How does a small protein hold on to a patch where greasy side chains lie right beside charged ones? Covering hydrocarbon is generally favorable, but taking water away from a charge is costly unless something compensates. That is the problem posed by this site on a type II toxin-antitoxin system RelE/ParE family toxin from Pseudomonadota.

The target sequence: MRLVPAARDDLRDIRIYSKAAFGAVAARAYLNGLRTVFDLLVDHPSVGIAERDLGEDIRSHGFRSHRVYYIAGPYGVRVIRILHHTRDVMLAIGGGA

The starting binder, a helical miniprotein of 63 residues: MESPTERRVRIFFILSRAAGLRLSPLELARRLAKIVRRSKDDSPRARRLKRRVRRAYERLKAQ

A model of the two together, with the target as the first chain:
Amino acid sequence: MRLVPAARDDLRDIRIYSKAAFGAVAARAYLNGLRTVFDLLVDHPSVGIAERDLGEDIRSHGFRSHRVYYIAGPYGVRVIRILHHTRDVMLAIGGGA
Amino acid sequence: MESPTERRVRIFFILSRAAGLRLSPLELARRLAKIVRRSKDDSPRARRLKRRVRRAYERLKAQ
Repeated sequence: MRLVPAARDDLRDIRIYSKAAFGAVAARAYLNGLRTVFDLLVDHPSVGIAERDLGEDIRSHGFRSHRVYYIAGPYGVRVIRILHHTRDVMLAIGGGA
Repeated sequence: MESPTERRVRIFFILSRAAGLRLSPLELARRLAKIVRRSKDDSPRARRLKRRVRRAYERLKAQ
């Protein structure tokens, strides 16, 4: 399983925002929840929703306020973005940096 | 305010860029046409986007 550079940035931004908004304990729990989702996708790459209009191999799986977009390929799972449900708010406030 | 259809198109470009996807103009237009056709969003902004995408696809397909 790999996080492409943009997804690594998304994860870092989520950690920073969550810590600032809810404190270190809540942020750690949220990030641990996301890691559990990544483990689920590795074990069961077909569990997410097929996003056929976005791309043939693109799937997504929700986790609380975010949606994990990934490609389930023959060489494993590639997480391409982790987007907030209200993406414009994240991008406008600094999540999109 | 961005319509749900416009949001879906923006997500497509975000994911395509992050994934390093390279599409010909025709294949790009085909993908966008699929996205807007699936949309049930009937707002004025969505309808304008659907028309623009459809026109571009028909032009490229005719080549």

Every structure and binding effect here is computed, not measured. Each trial makes several swaps in the running best, which at first is the starting binder. Swaps are always in the binder, and target residues are marked as such.

In the first helix, I14 rests on target R81 and L15 on target I58, Y69, I80 and R81. In the second, I35 meets target D53 and R38 grazes it. Is I14E+L15Y+I35W+R38Y predicted to bind more tightly or more loosely?

Result: Far more loosely, and the swaps are dropped. The variant cannot be placed reliably on the target. A new charge and three bulky rings may overload the interface, but their effects cannot be separated.

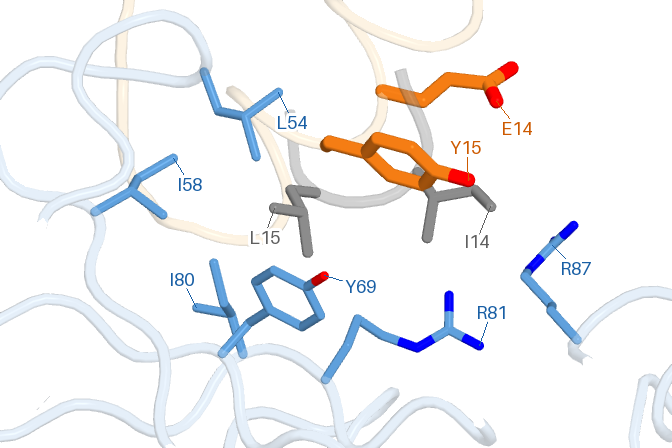
L15Y and I14E laid onto the earlier pose, with old side chains gray, new ones orange and target residues, including I58, Y69, I80 and R81, blue. In every panel, a dashed line is a polar contact in that particular model; the discussion ignores those that don't recur across predictions.

A19, in the first helix, only brushes target I71, R78 and I80, while R48, in the third, has no lasting contact. Could A19L+R48A give a tighter hold?

Result: Yes, a far tighter predicted hold, and this becomes the running best. L19 settles against target I71 and I80, while A48 stays out of contact. Leucine probably covers a greasy stretch of the target's strands that alanine is too short to fill, though the two swaps are not tested apart.

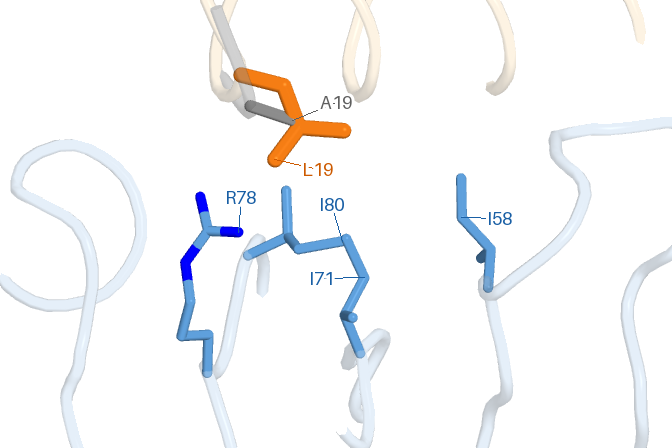
A19L beside target I58, I71, R78 and I80.

In the second helix, L26 has no steady partner on the target and R38 skims target D53. Does L26V+R38N help, hurt or make no difference?

Result: It is about neutral in the prediction, so the running best stands. V26 remains off the interface and N38 skims the same aspartate, suggesting that neither position contributes much in this design.

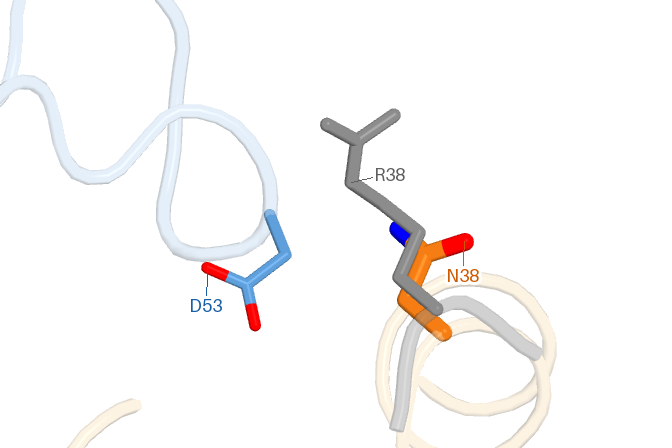
R38N beside target D53.

I14 now lies against target R81 and L83, and K34, in the second helix, against target D53. S16 and A33 make no regular contact. Is I14L+S16V+A33L+K34R bad news for binding?

Result: No, it is good news for predicted binding, and all four swaps enter the running best. L14 keeps only target L83, R34 lightly touches target R52 and D53, and L15 loses target I58. These contacts do not explain the gain. V16 and L33 do not engage the target, though they might affect how the binder's own helices fit together.

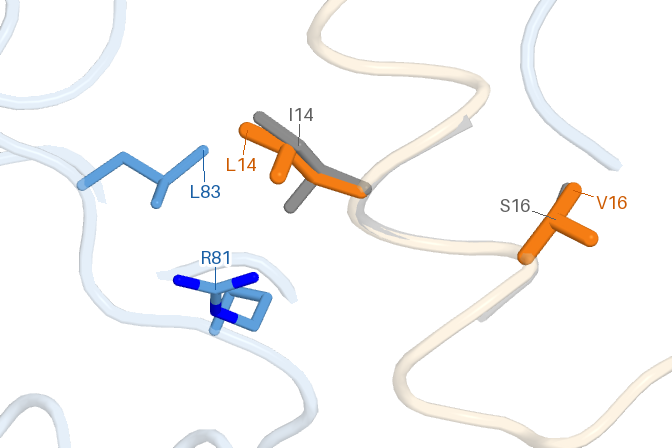
I14L and S16V with target R81 and L83.

L14 sits on target L83 and L19 on target I71 and I80. R34 grazes target R52 and D53, and L33 is off the interface. Does reverting them with L14I+L19A+L33A+R34K cost any binding?

Result: Yes, much predicted binding is lost, and the reversal is discarded. The binder shifts, with I14 on target R81 and K34 on target D53, while target L54 trades the binder's L15 for its I35. A19 keeps target I80 and makes a backbone hydrogen bond with target R78, but loses target I71. That lost nonpolar contact is one plausible cause.

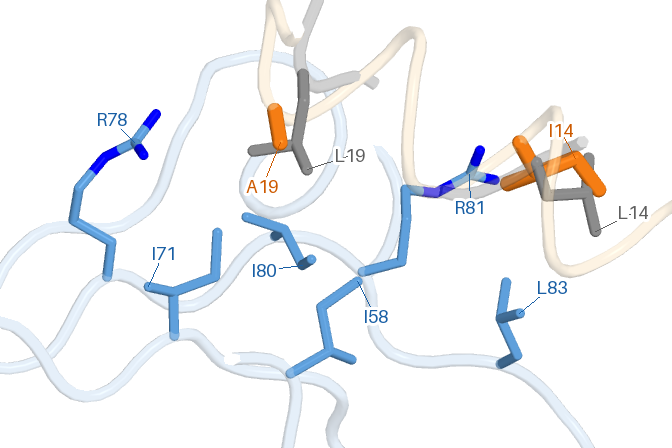
L19A and L14I among target I71, R78, I80, R81 and L83.

Suppose only L14, on target L83, and L19, on target I71 and I80, are reverted. Relative to the running best, is L14I+L19A a tighter or a looser binder?

Result: Looser, as modelled, and it is not kept. I14 meets target R81, I35 gains target L54, and A19 reaches only target I80, again pointing to the value of covering target I71. The drop is smaller than in the previous trial, which suggests that L33, R34 or both also contribute.

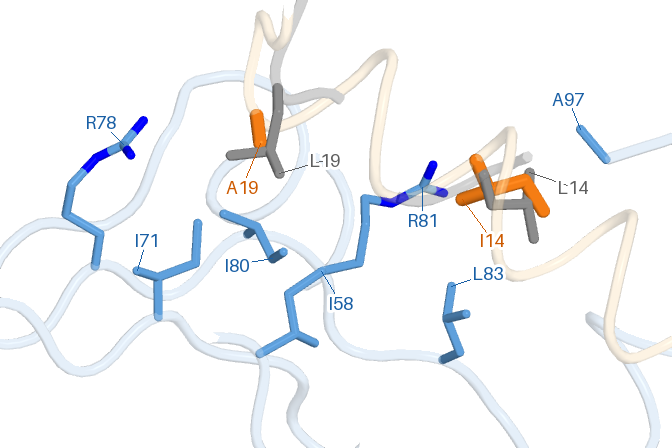
L19A and L14I with target I58, I71, I80, R81 and L83.

L32, in the second helix, and A56, in the third, have no steady target contact. L14 leans on target L83, and R34 brushes target R52 and D53, but first consider two residues near them in the fold: F12, on target L54, and R38, now resting on target D53. Could F12V+R38N tighten the hold?

Result: No, the predicted hold is far looser, with no dependable bound structure, and the pair is dropped. Since R38N was tolerated earlier, the likelier cause is replacing the broad ring of F12 with a short valine. However, R38 has a fuller contact than it had then, so it may share the blame.

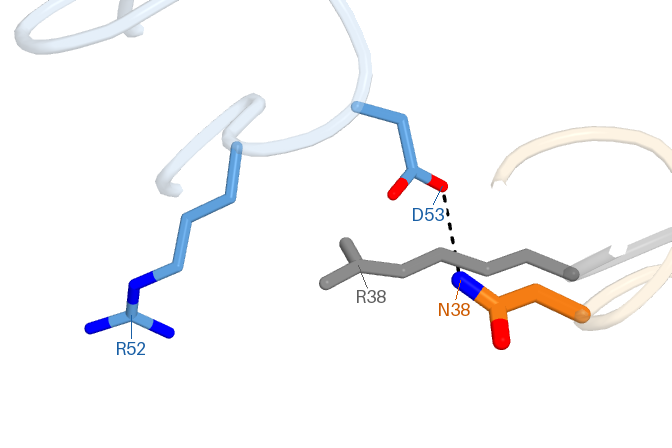
R38N near target R52 and D53.

Now take L14 on target L83, R34 at the edge of target R52 and D53, and the non-contacting L32 and A56. Is L14I+L32A+R34K+A56L helpful, harmful or neutral?

Result: Harmful to predicted binding, so the running best stays. I14 reaches target R81, L83 and V89, L15 regains target I58, and K34, A32 and L56 have no steady contact. The interface offers no clear explanation, and the size changes at 32 and 56 may instead disturb the binder's fold.

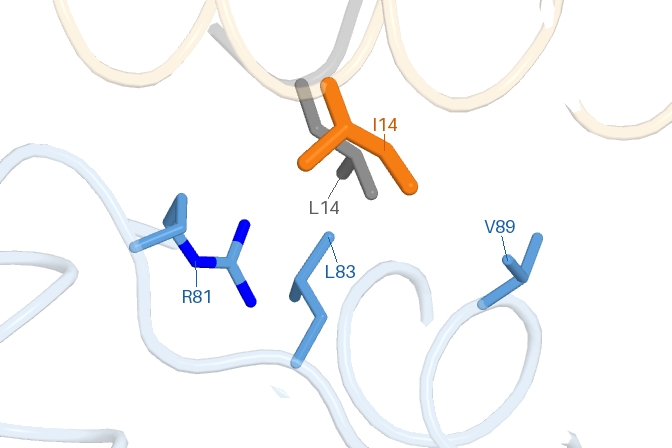
L14I with target R81, L83 and V89.

R8, in the first helix, forms salt bridges with target E51 and D53 and lies along target L54. L14 touches target L83. Would R8H+L14E be bad news?

Result: Yes, very bad news for predicted binding, and neither swap is kept. No trustworthy complex emerges. Histidine is shorter than arginine and mostly uncharged, so it probably cannot bridge the two acids, while glutamate brings a charge to a nonpolar contact. Either could account for the loss.

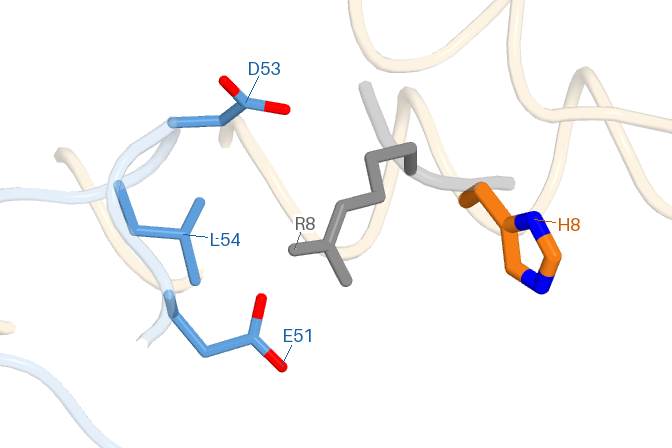
R8H with target E51, D53 and L54.

E2, in the opening loop, grazes target V89, and R7 rests on it. R8 pairs with target E51 and D53, and L14 meets target L83. Is there a binding price for E2L+R7K+R8E+L14Y?

Result: Yes, a heavy predicted one, and the set is rejected. The binder moves, bringing L2 and K7 to target I93, while Y14 hydrogen-bonds to target D88 and touches target A92. Other contacts form too, but I11 loses target Y69 and L83, and L15 loses target I80. E8 sits close to target D53, so repulsion in place of attraction is a likely contributor.

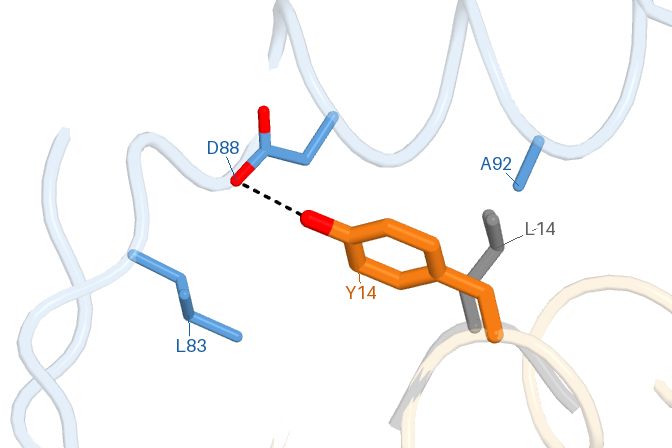
L14Y with target L83, D88 and A92, the old binder laid onto the new pose.

E2 and R7 lie by target V89, L14 against target L83, and the small A18 against target R81. Does E2H+R7N+L14W+A18F make a tighter or a looser binder than the running best?

Result: A far looser one by prediction, and it is set aside. Its position on the target is uncertain. Two large rings one helical turn apart may be more than this face can accommodate, although losing R7 could matter too.

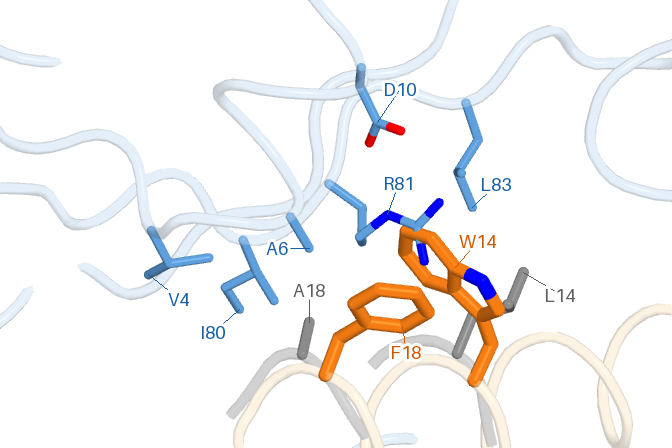
A18F and L14W laid onto the earlier pose, near target V4, A6, I80, R81 and L83.

F13 has no regular target contact, while its neighbor L14 rests on target L83. Could F13L+L14I strengthen the grip?

Result: No, the predicted grip stays similar, and the running best is unchanged. L13 remains out of contact, and I14 touches target R81, L83 and A92. Position 14 seems to accept either isomer, which makes L19A the likelier cause of the loss with L14I+L19A.

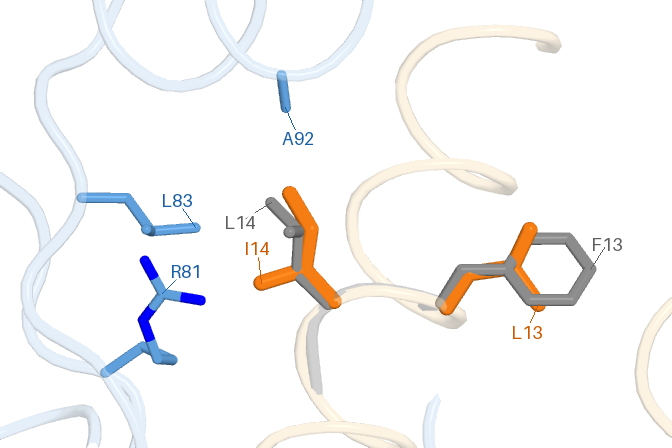
L14I and F13L with target R81, L83 and A92.

L14 contacts target L83 and R38 contacts target D53, while V53 and K61, in the binder's third helix, are off the interface. How does L14I+R38N+V53L+K61R rate: help, harm or neither?

Result: It harms computed binding and is not carried forward. I14 meets target R81 and L83, N38 only skims target D53, and L53 and R61 stay clear. L14I and R38N have each appeared in neutral trials, so the cause may be their combination, a greater role for R38 in this design, or a change within the third helix.

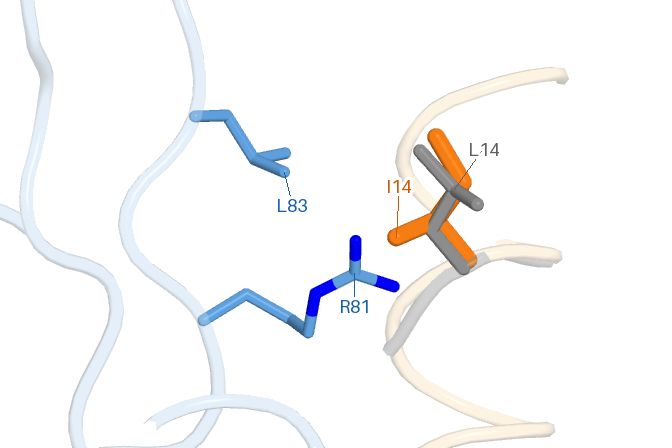
L14I beside target R81 and L83.

In the first helix, R10 leans on target V89, and L19 covers target I71 and I80. Does R10M+L19K spell trouble for binding?

Result: Yes, predicted binding falls sharply, and the pair is dropped. The binder shifts, with M10 against target V89 and M90, and K19 still against both target isoleucines. Lysine has the reach, but probably pays for bringing a charge into a greasy spot. An effect of R10M cannot be excluded.

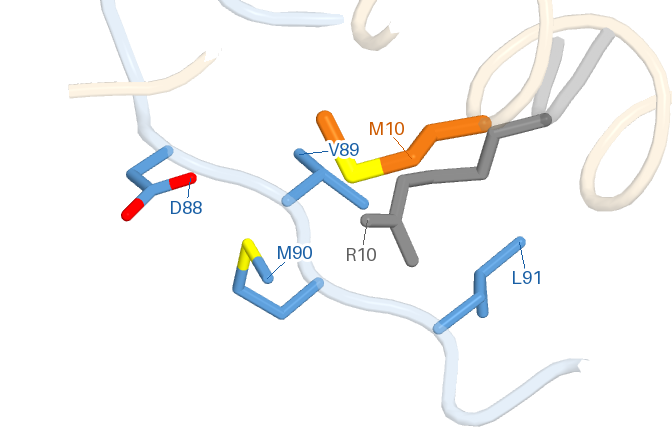
R10M with target D88, V89, M90 and L91.

I11 nestles against target Y69 and L83, A18 against target R81, and I35 against target D53. K50 has no steady contact. Does I11V+A18I+I35M+K50A give up any binding?

Result: Yes, a great deal in the prediction, so the running best stands. The bound arrangement is too uncertain to read. Valine may underfill position 11, or isoleucine may crowd position 18, which would agree with the earlier loss involving A18F.

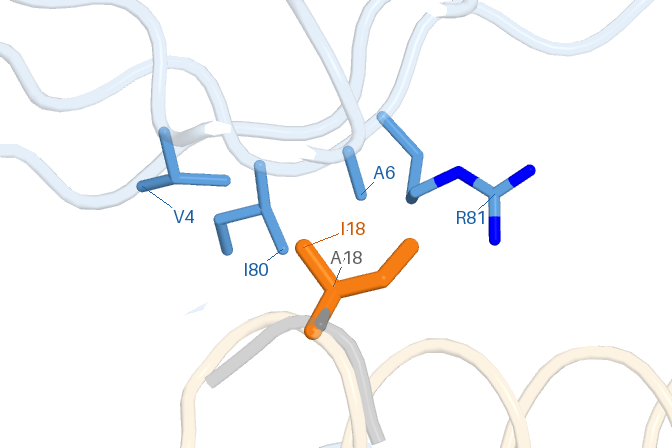
A18I laid onto the earlier pose, near target V4, A6, I80 and R81.

E2 makes only glancing contact with target V89, and I35 lies on target D53. Is the E2P+I35V variant tighter or looser?

Result: Neither, as its predicted affinity roughly matches the running best, which stays. P2 touches target M90, V35 keeps target D53, and L15 regains target I58. Position 35 apparently tolerates a slightly smaller branched side chain, and the added contacts bring no clear benefit.

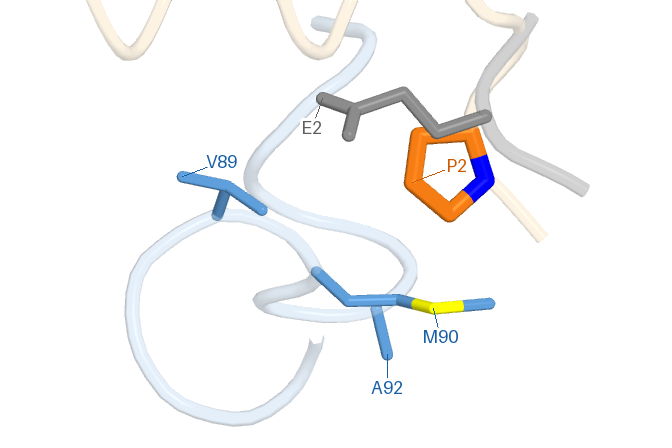
E2P near target V89, M90 and A92.

R7 rests on target V89, R8 bridges target E51 and D53, L19 covers target I71 and I80, and R31, in the second helix, brushes target D53, L54 and G55. Could R7I+R8L+L19F+R31N give a firmer hold?

Result: No, the expected hold is far weaker, with no reliable placement, and the swaps are discarded. Leucine cannot form the salt bridges of R8, which is a likely cause. Phenylalanine may also fit poorly at 19, but this trial cannot show that.

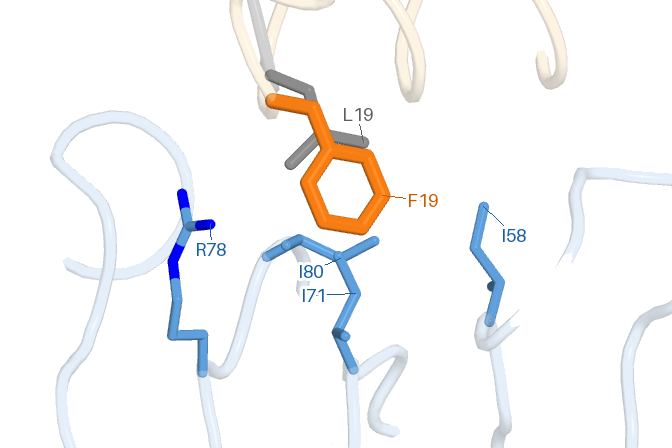
L19F with target I58, I71, R78 and I80.

Which design comes out best overall? It is the one carrying A19L+R48A and I14L+S16V+A33L+K34R, with a confidently modelled interface and far better predicted binding than the start.

Its sequence: MESPTERRVRIFFLLVRALGLRLSPLELARRLLRIVRRSKDDSPRARALKRRVRRAYERLKAQ

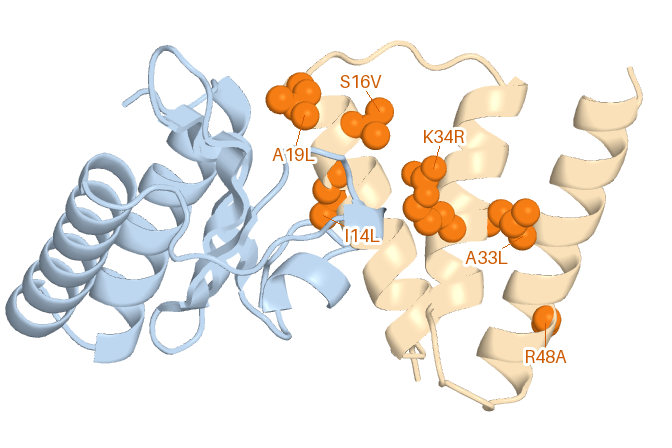
The final complex, with the target pale blue, the binder pale orange and side chains that differ from the start as orange spheres.

What does this target want from a binder? The predictions favor one helix with a nonpolar face: I11 on target Y69 and L83, F12 on target L54, leucine or isoleucine at 14 by target L83, and L15 across target L54, Y69, I80 and R81. Leucine at 19, reaching target I71 and I80, is the best-supported improvement. They also favor arginine at 8 to pair with target E51 and D53, and a small residue at 18 beside target R81. At the edges, R7 and R10 meet target V89, while I35 and R38 meet target D53 and seem to allow some variation.

The predictions disfavor removing the positive charge at 8, putting a charge at 14 or 19, shrinking 11, 12 or 19, enlarging 18, and adding aromatic rings at 14, 15 or 19. Each of these lessons is inferred from swaps made in groups. Together they suggest that matching size and charge to each patch matters more here than simply adding contacts.